# Refining a nanobody against 6,7-dimethyl-8-ribityllumazine synthase

Target, 6,7-dimethyl-8-ribityllumazine synthase from Phnomibacter: MASIGNAALLASVPQLISPVRIAIVKTAWNAAITNKLEAGALRVLAAAGITDVHSYTVPGAVEVPYMVHQLANSANDYADAYIAFACVIKGDTPHFDYVCQSITQGITQLNIMLPSPVIYGVLTVLTDEQAQERIGGKHGHKGEEAAITALQMIAAKRGLEG

Starting nanobody, numbered sequentially: QVQLQESGGGLVQPGGSLRLSCAASGRILGIISTSWFRQAPGKEREFVATAIWSDGSTFYADSVQGRFTVSRDNAKNTVYLQMNSLKPEDTAVYYCAILGPENEYYSKTYWGQGTQVTVSS

In silico complex, binder last:
């Protein structure tokens, strides 16, 4: 399906009253996949009326937590949510497990430390086909889901503040 | 310095067509996405259309599906919104928003100034 109606994308998206800034941090490694994750997120954000988007590219998954941390600690680079996009495909060595653990633990730590949520849009898969199934295939679109989650978490945080 | 310039708005009769243009001054290489929004007097800004150039996908609001089309001309660094079968309820200020690179590691959203579209007999 090349396009879908606005109502279907917005079914789980909260209405946000004040301006929203989103920062995407994606990897150059497996860019063909991470660019599609980003594309799905951009469709959701546009349909929700969110256009203050900043997109940063880092070499690989291991670098993602560092970049999010630097952005969150810069006076001029804050965002209401950070969306991390990476794709780690299993190879012949234990490297896969360590890379997945590194980015997962980093994002977990950031979600404890930062005032803004960091959304885990990371694919950890055994094959390229499994990744394709999660960027518009039979297992949905993890990029769209990440953007929906980001907006839901922003709304949840704003509800706590009153 | 990248700046967006919108054009093509104006007064048109119901059933007519307009093509809006959004041209980038300076060099925006590798435009990632283009979104169009509109805002009628006294109403919230609403989504119209988006094109994600990196994967070729498009998405249109239900109210314009089948009547509006987003396209681009890479040679002119210009994006377009073709609006056919216009109705009075399409009257609004139309804005383009482009996600494009500042440098090889960073992209951000640029906004146009808006162009008025009025559909009236």
């Amino acid at each position: 399906m090349a396009s879908i109606g606005n109502a279907a994308l917005l079914a789980s998206v909260p209405q946000l009253i004040s301006p929203v800034r989103i920062a995407i941090v994606k990897t150059a490694w497996n860019a063909a996949i991470t660019n599609k994750l980003e594309a799905g997120a951009l469709r959701v954000l546009a349909a929700a009326g969110i256009t203050d988007v900043h997109s940063y590219t880092v070499p690989g998954a291991v670098e993602v937590p560092y970049m999010v941390h630097q952005l969150a600690n810069s006076a001029n680079d804050y965002a209401d949510a950070y969306i991390a996009f990476a794709c780690v495909i299993k190879g012949d060595t234990p490297h896969f497990d360590y890379v997945c653990q590194s980015i997962t633990q980093g994002i977990t730590q950031l979600n404890i430390m930062l005032p803004s949520p960091v959304i885990y849009g990371v694919l950890t898969v055994l094959t390229d086909e499994q990744a394709q199934e999660r960027i518009g295939g039979k297992h949905g679109h993890k990029g769209e889901e990440a953007a929906i989650t980001a907006l839901q978490m922003i709304a949840a945080k704003r509800g706590l503040e009153g | 310095q990248v700046q967006l310039q919108e054009s093509g708005g104006g007064l048109v009769q119901p059933g007519g067509s307009l093509r809006l243009s959004c041209a980038a001054s300076g060099r925006i290489l590798g435009i990632i996405s283009t979104s169009w929004f509109r805002q009628a007097p006294g109403k919230e800004r609403e989504f119209v259309a988006t094109a994600i150039w990196s994967d070729g996908s498009t998405f249109y609001a239900d109210s314009v599906q089948g009547r509006f089309t987003v396209s681009r001309d890479n040679a002119k660094n210009t994006v377009y919104l073709q609006m056919n079968s216009l109705k009075p309820e399409d009257t609004a200020v139309y804005y383009c928003a482009i996600l494009g690179p500042e440098n090889e590691y960073y992209s951000k959203t640029y906004w146009g100034q808006g162009t008025q579209v009025t559909v009236s007999s």

All structures and binding outcomes here were computed, and none was checked by experiment.

## Trial 1: Positions 58, 106 and 108

The nanobody's threonine 58 was changed to glutamate, tyrosine 106 to histidine and lysine 108 to aspartate. In CDR3, Tyr106 had hydrogen-bonded to target His54 and packed against His54 and Tyr56, while Lys108 leaned on His54. Thr58, in CDR2, had no stable contact.

Predicted affinity fell. Asp108 hydrogen-bonded to target His54, but His106 reached only Tyr56 and Glu58 found no partner. The new bond may not have made up for the lost packing.

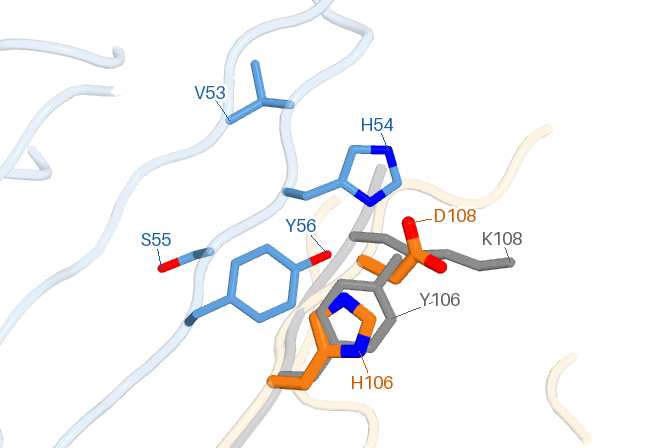
Tyrosine 106 to histidine and lysine 108 to aspartate near target His54 and Tyr56, with old side chains gray, new ones orange and target residues blue. Only one of the repeated predictions is pictured each time, with dashes for its possible hydrogen bonds; the text goes by what most predictions agree on, which may be fewer bonds.

## Trial 2: Positions 52 and 58

The starting design remained the current lead. In its CDR2, isoleucine 52 went to lysine and threonine 58 to arginine. Ile52 had rested against Ala39, Leu42 and Arg43 of a target helix.

The variant was expected to be a much weaker binder, and could not be placed reliably. Lysine may have brought an unwelcome charge to a largely nonpolar patch beside target Arg43.

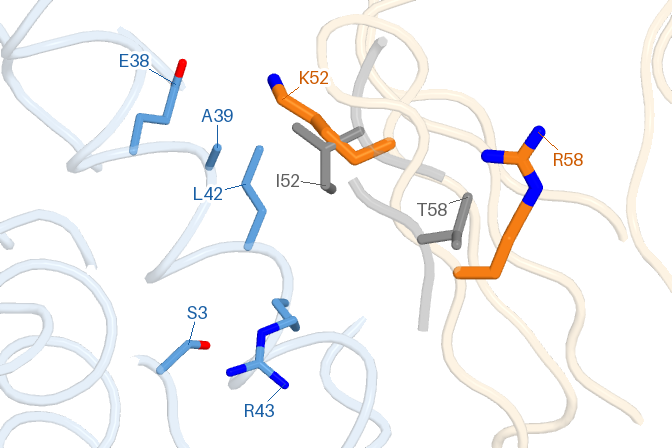
Isoleucine 52 to lysine and threonine 58 to arginine, with target Ala39, Leu42 and Arg43.

## Trial 3: Positions 52 and 105

Isoleucine 52, on the target helix, became tryptophan, and tyrosine 105 became asparagine. Tyr105, in CDR3, had shared a backbone hydrogen bond with target Thr57.

Predicted affinity dropped sharply. Both new residues kept the old contacts, but the binder's Asp55 lost its salt bridge and Ser57 its hydrogen bond to target Arg43, and Thr50 left target Ala46. The bulky indole plausibly pushed CDR2 out of position.

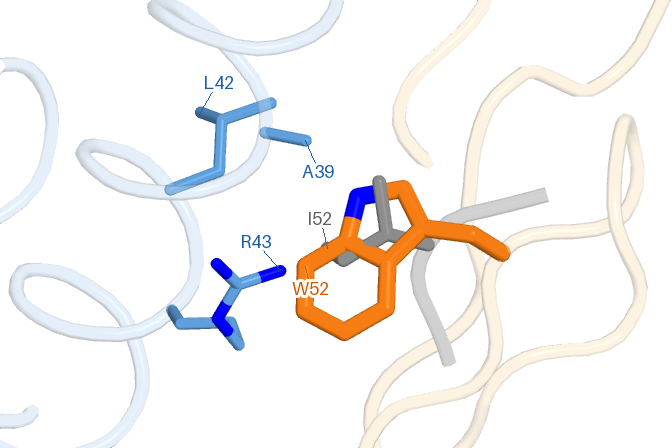
Isoleucine 52 to tryptophan, with target Ala39, Leu42 and Arg43.

## Trial 4: Positions 32, 54 and 105

The replacements were isoleucine 32 to leucine, serine 54 to glycine and tyrosine 105 to glutamate. Ile32, in CDR1, had grazed target Glu38 and Leu42, and Ser54, in CDR2, had brushed Asn35 and Ala39.

This was a poorer predicted binder. Leu32 made only glancing contacts, Gly54 made no lasting ones, and Glu105 kept its backbone bond. The binder's Thr50 and Ile52 lost packing against the helix, and Thr109 lost a bond to target Val53, suggesting a looser fit overall.

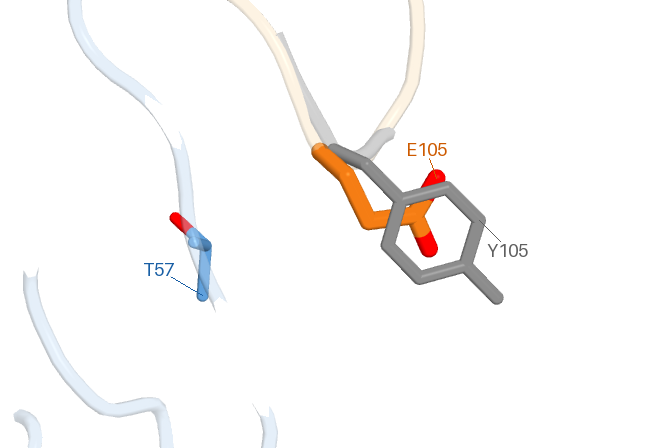
Tyrosine 105 to glutamate, with target Thr57.

## Trial 5: Positions 106 and 107

Tyrosine 106 was changed to glutamate and serine 107 to phenylalanine. Tyr106 had covered target His54 and Tyr56, and Ser107 had paired backbone to backbone with Ser55 in the same strand.

The pair was predicted to weaken binding greatly, and no dependable complex emerged. Losing the aromatic ring and adding bulk next door may both have disturbed strand pairing.

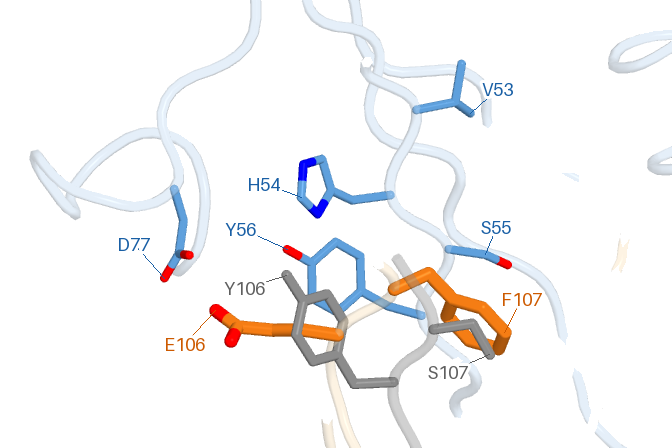
Tyrosine 106 to glutamate and serine 107 to phenylalanine, with target His54, Ser55 and Tyr56.

## Trial 6: Positions 52 and 54

Isoleucine 52 became asparagine and serine 54 became leucine. Both had faced the target helix, Ile52 closely and Ser54 lightly.

Predicted affinity fell steeply, leaving the binding position uncertain. Asparagine's polar amide was probably a poor match for target Ala39 and Leu42, although the replacements were not tested separately.

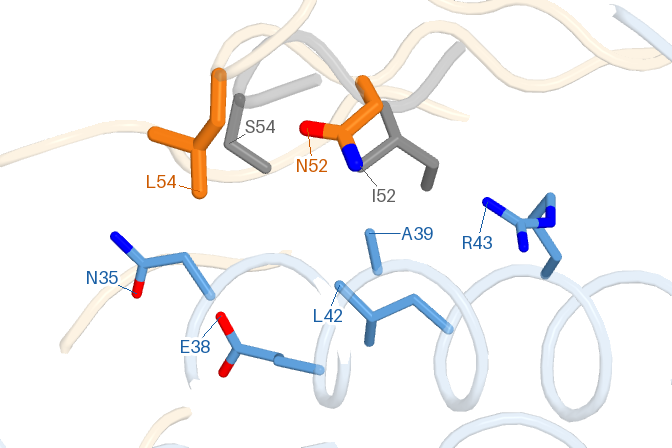
Isoleucine 52 to asparagine and serine 54 to leucine near target Asn35, Ala39 and Leu42, with the variant overlaid on the earlier pose.

## Trial 7: Positions 52, 59 and 107

Isoleucine 52 went to tyrosine, phenylalanine 59 to tryptophan and serine 107 to leucine. Ile52 and Ser107 had met the target's helix and strand respectively, and Phe59, in CDR2, had lain against target Asn6, Leu9 and Ala47.

A far poorer predicted binder resulted, with no trustworthy placement. Every replacement added bulk at an existing contact, so crowding was a plausible cause.

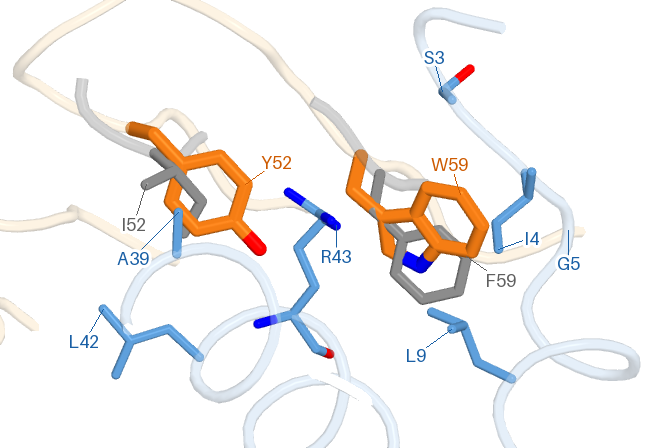
Phenylalanine 59 to tryptophan and isoleucine 52 to tyrosine near target Leu9, Leu42 and Arg43, with the variant overlaid on the earlier pose.

## Trial 8: Positions 52 and 105

This trial combined isoleucine 52 to lysine with tyrosine 105 to methionine. Ile52 had packed beside target Arg43, and Tyr105 had bonded to the backbone of target Thr57.

The design was expected to be a much weaker binder, and its orientation was unresolved. Lys52 had now given this result with different partners, making it the likelier cause.

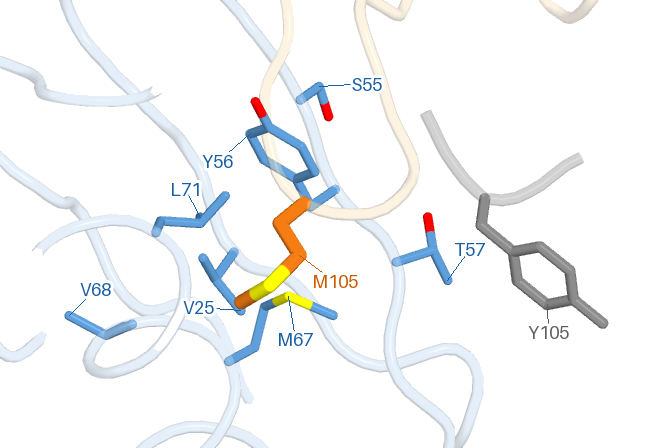
Tyrosine 105 to methionine near target Tyr56 and Thr57, with the variant overlaid on the earlier pose.

## Trial 9: Positions 57 and 105

Serine 57 in CDR2, which had hydrogen-bonded to target Arg43, became valine. Tyrosine 105, the backbone partner of target Thr57, became glutamate.

The replacements were predicted to weaken binding. Val57 packed against Arg43 but had no hydroxyl to bond with it, and the binder's Phe59 slipped off target Asn6. The lost bond may have mattered, but Glu105, despite keeping its backbone contact, could also have contributed.

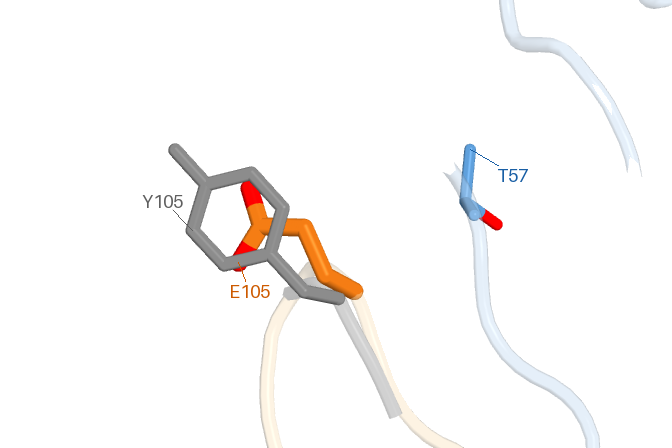
Tyrosine 105 to glutamate beside target Thr57.

## Trial 10: Positions 99, 105 and 106

Within CDR3, leucine 99 went to methionine, tyrosine 105 to glycine and tyrosine 106 to leucine. Leu99 had touched target Leu42, and the tyrosines had lined the target strand.

Predicted affinity fell a long way, and the complex could not be modelled with confidence. Glycine's flexibility and the missing ring at 106 may have loosened the loop's hold.

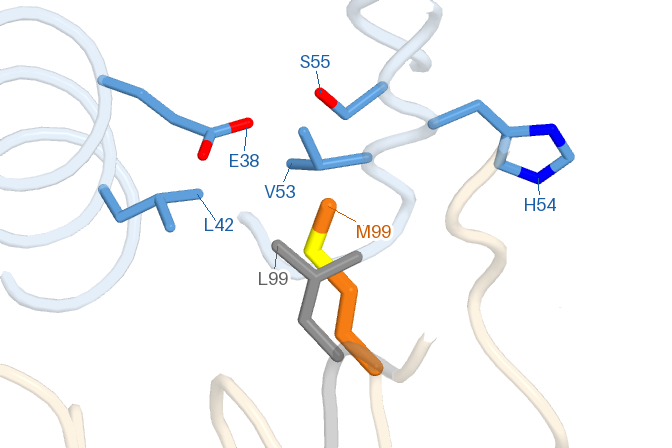
Leucine 99 to methionine, with target Leu42 and Val53.

## Trial 11: Positions 54, 99 and 107

Serine 54 became asparagine, leucine 99 alanine and serine 107 proline. Ser54 had skimmed the target helix, Leu99 had packed against its Leu42, and Ser107 had paired with target Ser55.

This was a much poorer predicted binder, lacking a reliable pose. Proline has no backbone NH to donate in strand pairing, and alanine probably left a gap beside Leu42.

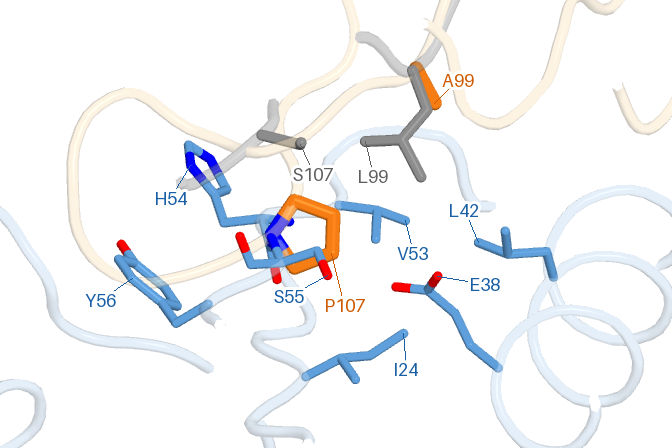
Serine 107 to proline and leucine 99 to alanine near target Leu42 and Ser55, with the variant overlaid on the earlier pose.

## Trial 12: Positions 35, 106 and 107

Serine 35 was changed to glycine, tyrosine 106 to asparagine and serine 107 to tyrosine. Ser35, in CDR1, had just reached target Ala46, while the other two had held the target strand.

Predicted affinity dropped markedly. Asn106 left target His54 for Ser55, Tyr56 and Thr57. Tyr107 kept its backbone pairing and pressed against target Glu38 and Leu42, and Gly35 grazed Thr51. The nanobody shifted, perhaps to accommodate Tyr107, and its framework residues Phe37 and Phe47 lost contact with target Gly49 and Ala46 respectively.

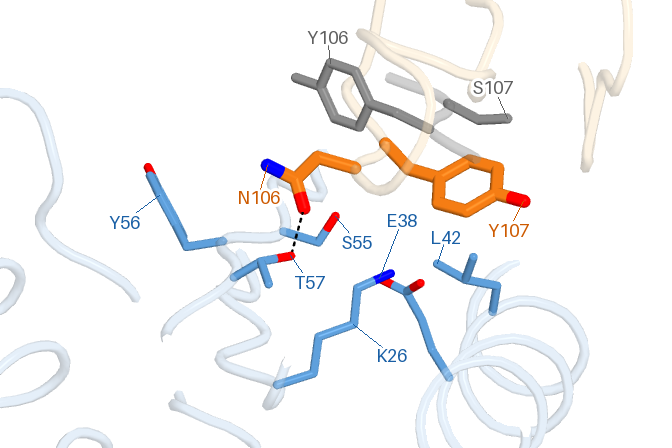
Tyrosine 106 to asparagine and serine 107 to tyrosine near target Glu38, Leu42 and Tyr56, with the old binder overlaid on the new pose.

## Trial 13: Positions 106 and 109

Tyrosine 106, the partner of target His54 and Tyr56, went to asparagine, and threonine 109 to isoleucine. Thr109, in CDR3, had packed against target Thr51, bonded to the backbones of Thr51 and Val53, and paired its own backbone with Val53.

The changes were predicted to weaken binding severely, and no convincing arrangement was found. Isoleucine lacks threonine's hydroxyl, so both ends of the paired stretch probably lost support.

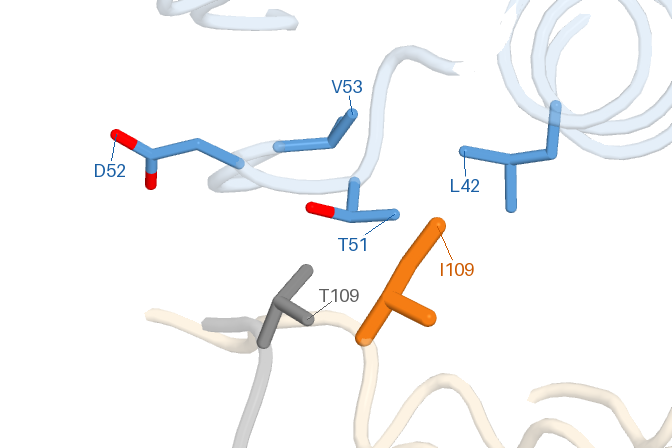
Threonine 109 to isoleucine, with target Thr51 and Val53.

## Trial 14: Positions 52, 54 and 109

Isoleucine 52 became asparagine, serine 54 lysine and threonine 109 histidine. The first two had faced the target helix, and Thr109 had gripped target Thr51 and Val53.

The variant was expected to be a far weaker binder, with its placement in doubt. Asn52 was again a suspect, and histidine was probably too large to reproduce threonine's close bonds.

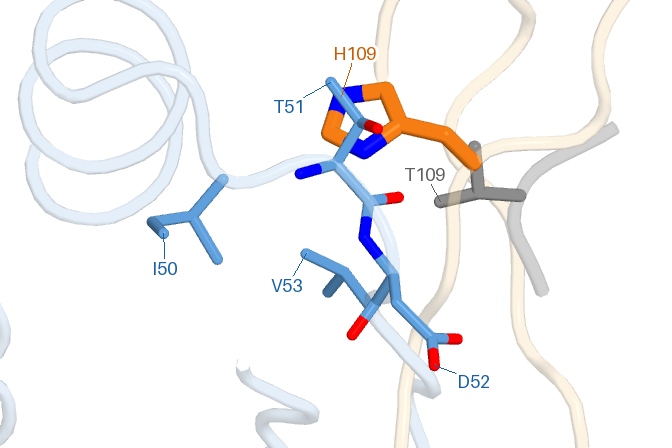
Threonine 109 to histidine near target Thr51 and Val53, with the variant overlaid on the earlier pose.

## Trial 15: Positions 52, 54 and 56

In CDR2, isoleucine 52 went to threonine, serine 54 to leucine and glycine 56 to aspartate. Ile52 had packed against target Ala39, Leu42 and Arg43, Ser54 had brushed Asn35 and Ala39, and Gly56 had no stable contact.

Predicted affinity rose, and all three replacements entered the current lead. Thr52 kept target Ala39 and Leu42, while the binder's Ser57 took up packing against Arg43. Leu54 settled against target Asn35, Glu38 and Ala39, and Asp56 stayed free.

Threonine, compact and beta-branched like isoleucine, probably preserved the fit while leucine covered more of the helix. Leu54 had also appeared in trial 6, which strengthened the case against Asn52, though no single replacement could be credited here.

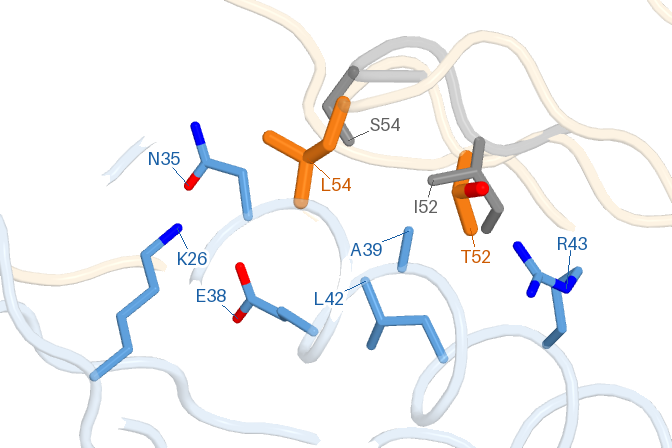
Isoleucine 52 to threonine and serine 54 to leucine, with target Asn35, Glu38, Ala39 and Leu42.

## Trial 16: Positions 32 and 101

Isoleucine 32 became valine and proline 101 became glutamine. In the current lead, Ile32 had grazed target Leu42, and Pro101, in CDR3, had no lasting contact.

The result was a better predicted binder, and both replacements were carried forward. Val32 lightly touched target Glu38 and Leu42, and Gln101 found no steady partner. These contacts did not explain the gain.

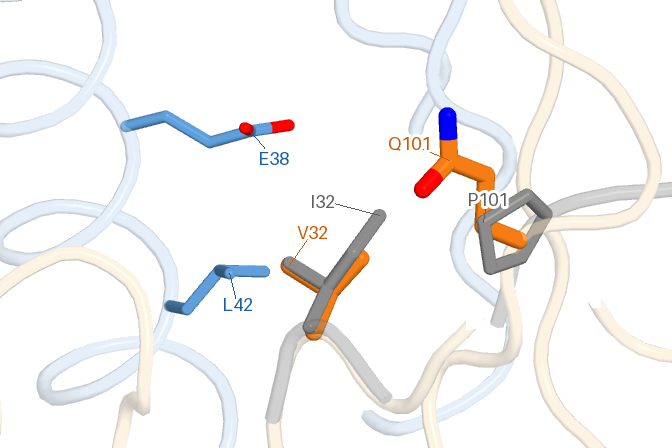
Isoleucine 32 to valine and proline 101 to glutamine, with target Glu38 and Leu42.

## Trial 17: Positions 35, 57 and 59

Serine 35 went to asparagine, serine 57 to lysine and phenylalanine 59 to isoleucine. Ser35 had skimmed target Ala46, Ser57 had bonded to and packed against Arg43, and Phe59 had rested on Ala47.

Predicted affinity was about the same, so the current lead stood. Lys57 and Ile59 both packed against target Arg43, although lysine gave up the hydrogen bond and brought a like charge close. Asn35 grazed target Ala46 and Thr51. Helix contacts also changed, with the binder's Leu54 trading Glu38 for Lys36, Thr52 leaving Leu42 and Asp55 leaving Ala39. Gains and losses apparently balanced.

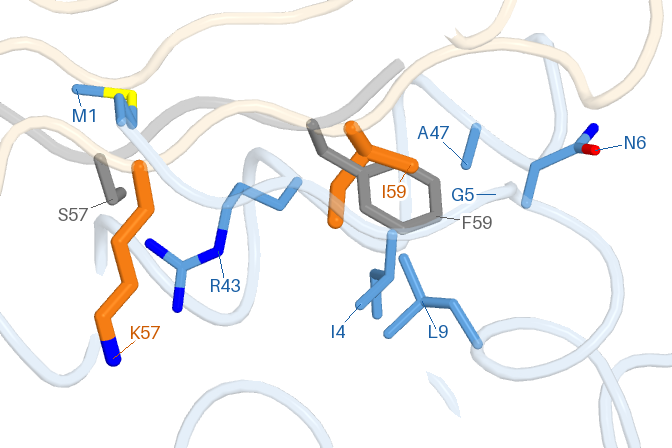
Phenylalanine 59 to isoleucine and serine 57 to lysine, with target Arg43 and Ala47.

## What the target wants from a binder

The best design came from trial 16 and carried Val32, Thr52, Leu54, Asp56 and Gln101. It was expected to be a much stronger binder than the start, with a confidently modelled interface.

Final nanobody: QVQLQESGGGLVQPGGSLRLSCAASGRILGIVSTSWFRQAPGKEREFVATATWLDDSTFYADSVQGRFTVSRDNAKNTVYLQMNSLKPEDTAVYYCAILGQENEYYSKTYWGQGTQVTVSS

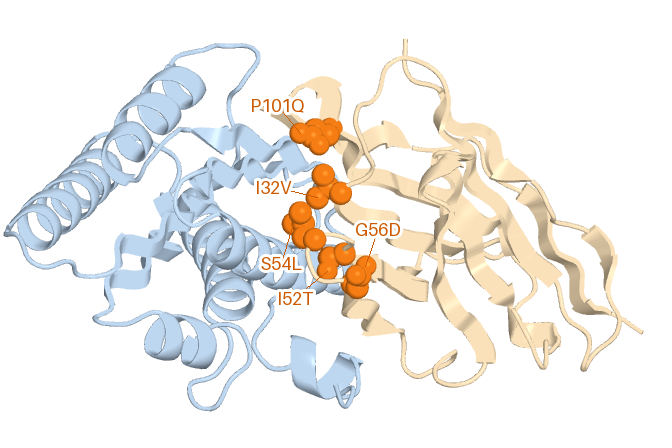
The final complex, with the target pale blue, the binder pale orange and side chains that differ from the start as orange spheres.

Along the target helix, the predictions favored a compact, beta-branched residue at binder position 52, with threonine there accompanied by leucine at 54. Binder Leu99 covered target Leu42 and Val53, while Asp55 and Ser57 gave target Arg43 a salt bridge and a hydrogen bond. Nearby, the framework's aromatic Phe37, Phe47 and Trp111 covered target Ala46, Ala47, Gly49 and Thr51.

Along the target strand, the predictions favored keeping CDR3's backbone pairing through positions 105, 107 and 109, with tyrosine at 106 over target His54 and Tyr56, a small serine at 107 and threonine's hydroxyl at 109.

They disfavored designs with lysine, asparagine or an aromatic ring at binder position 52, bulk or proline at 107, or any tested substitute for Tyr105, Tyr106 or Thr109. Because replacements always came in groups, these preferences remained inferences.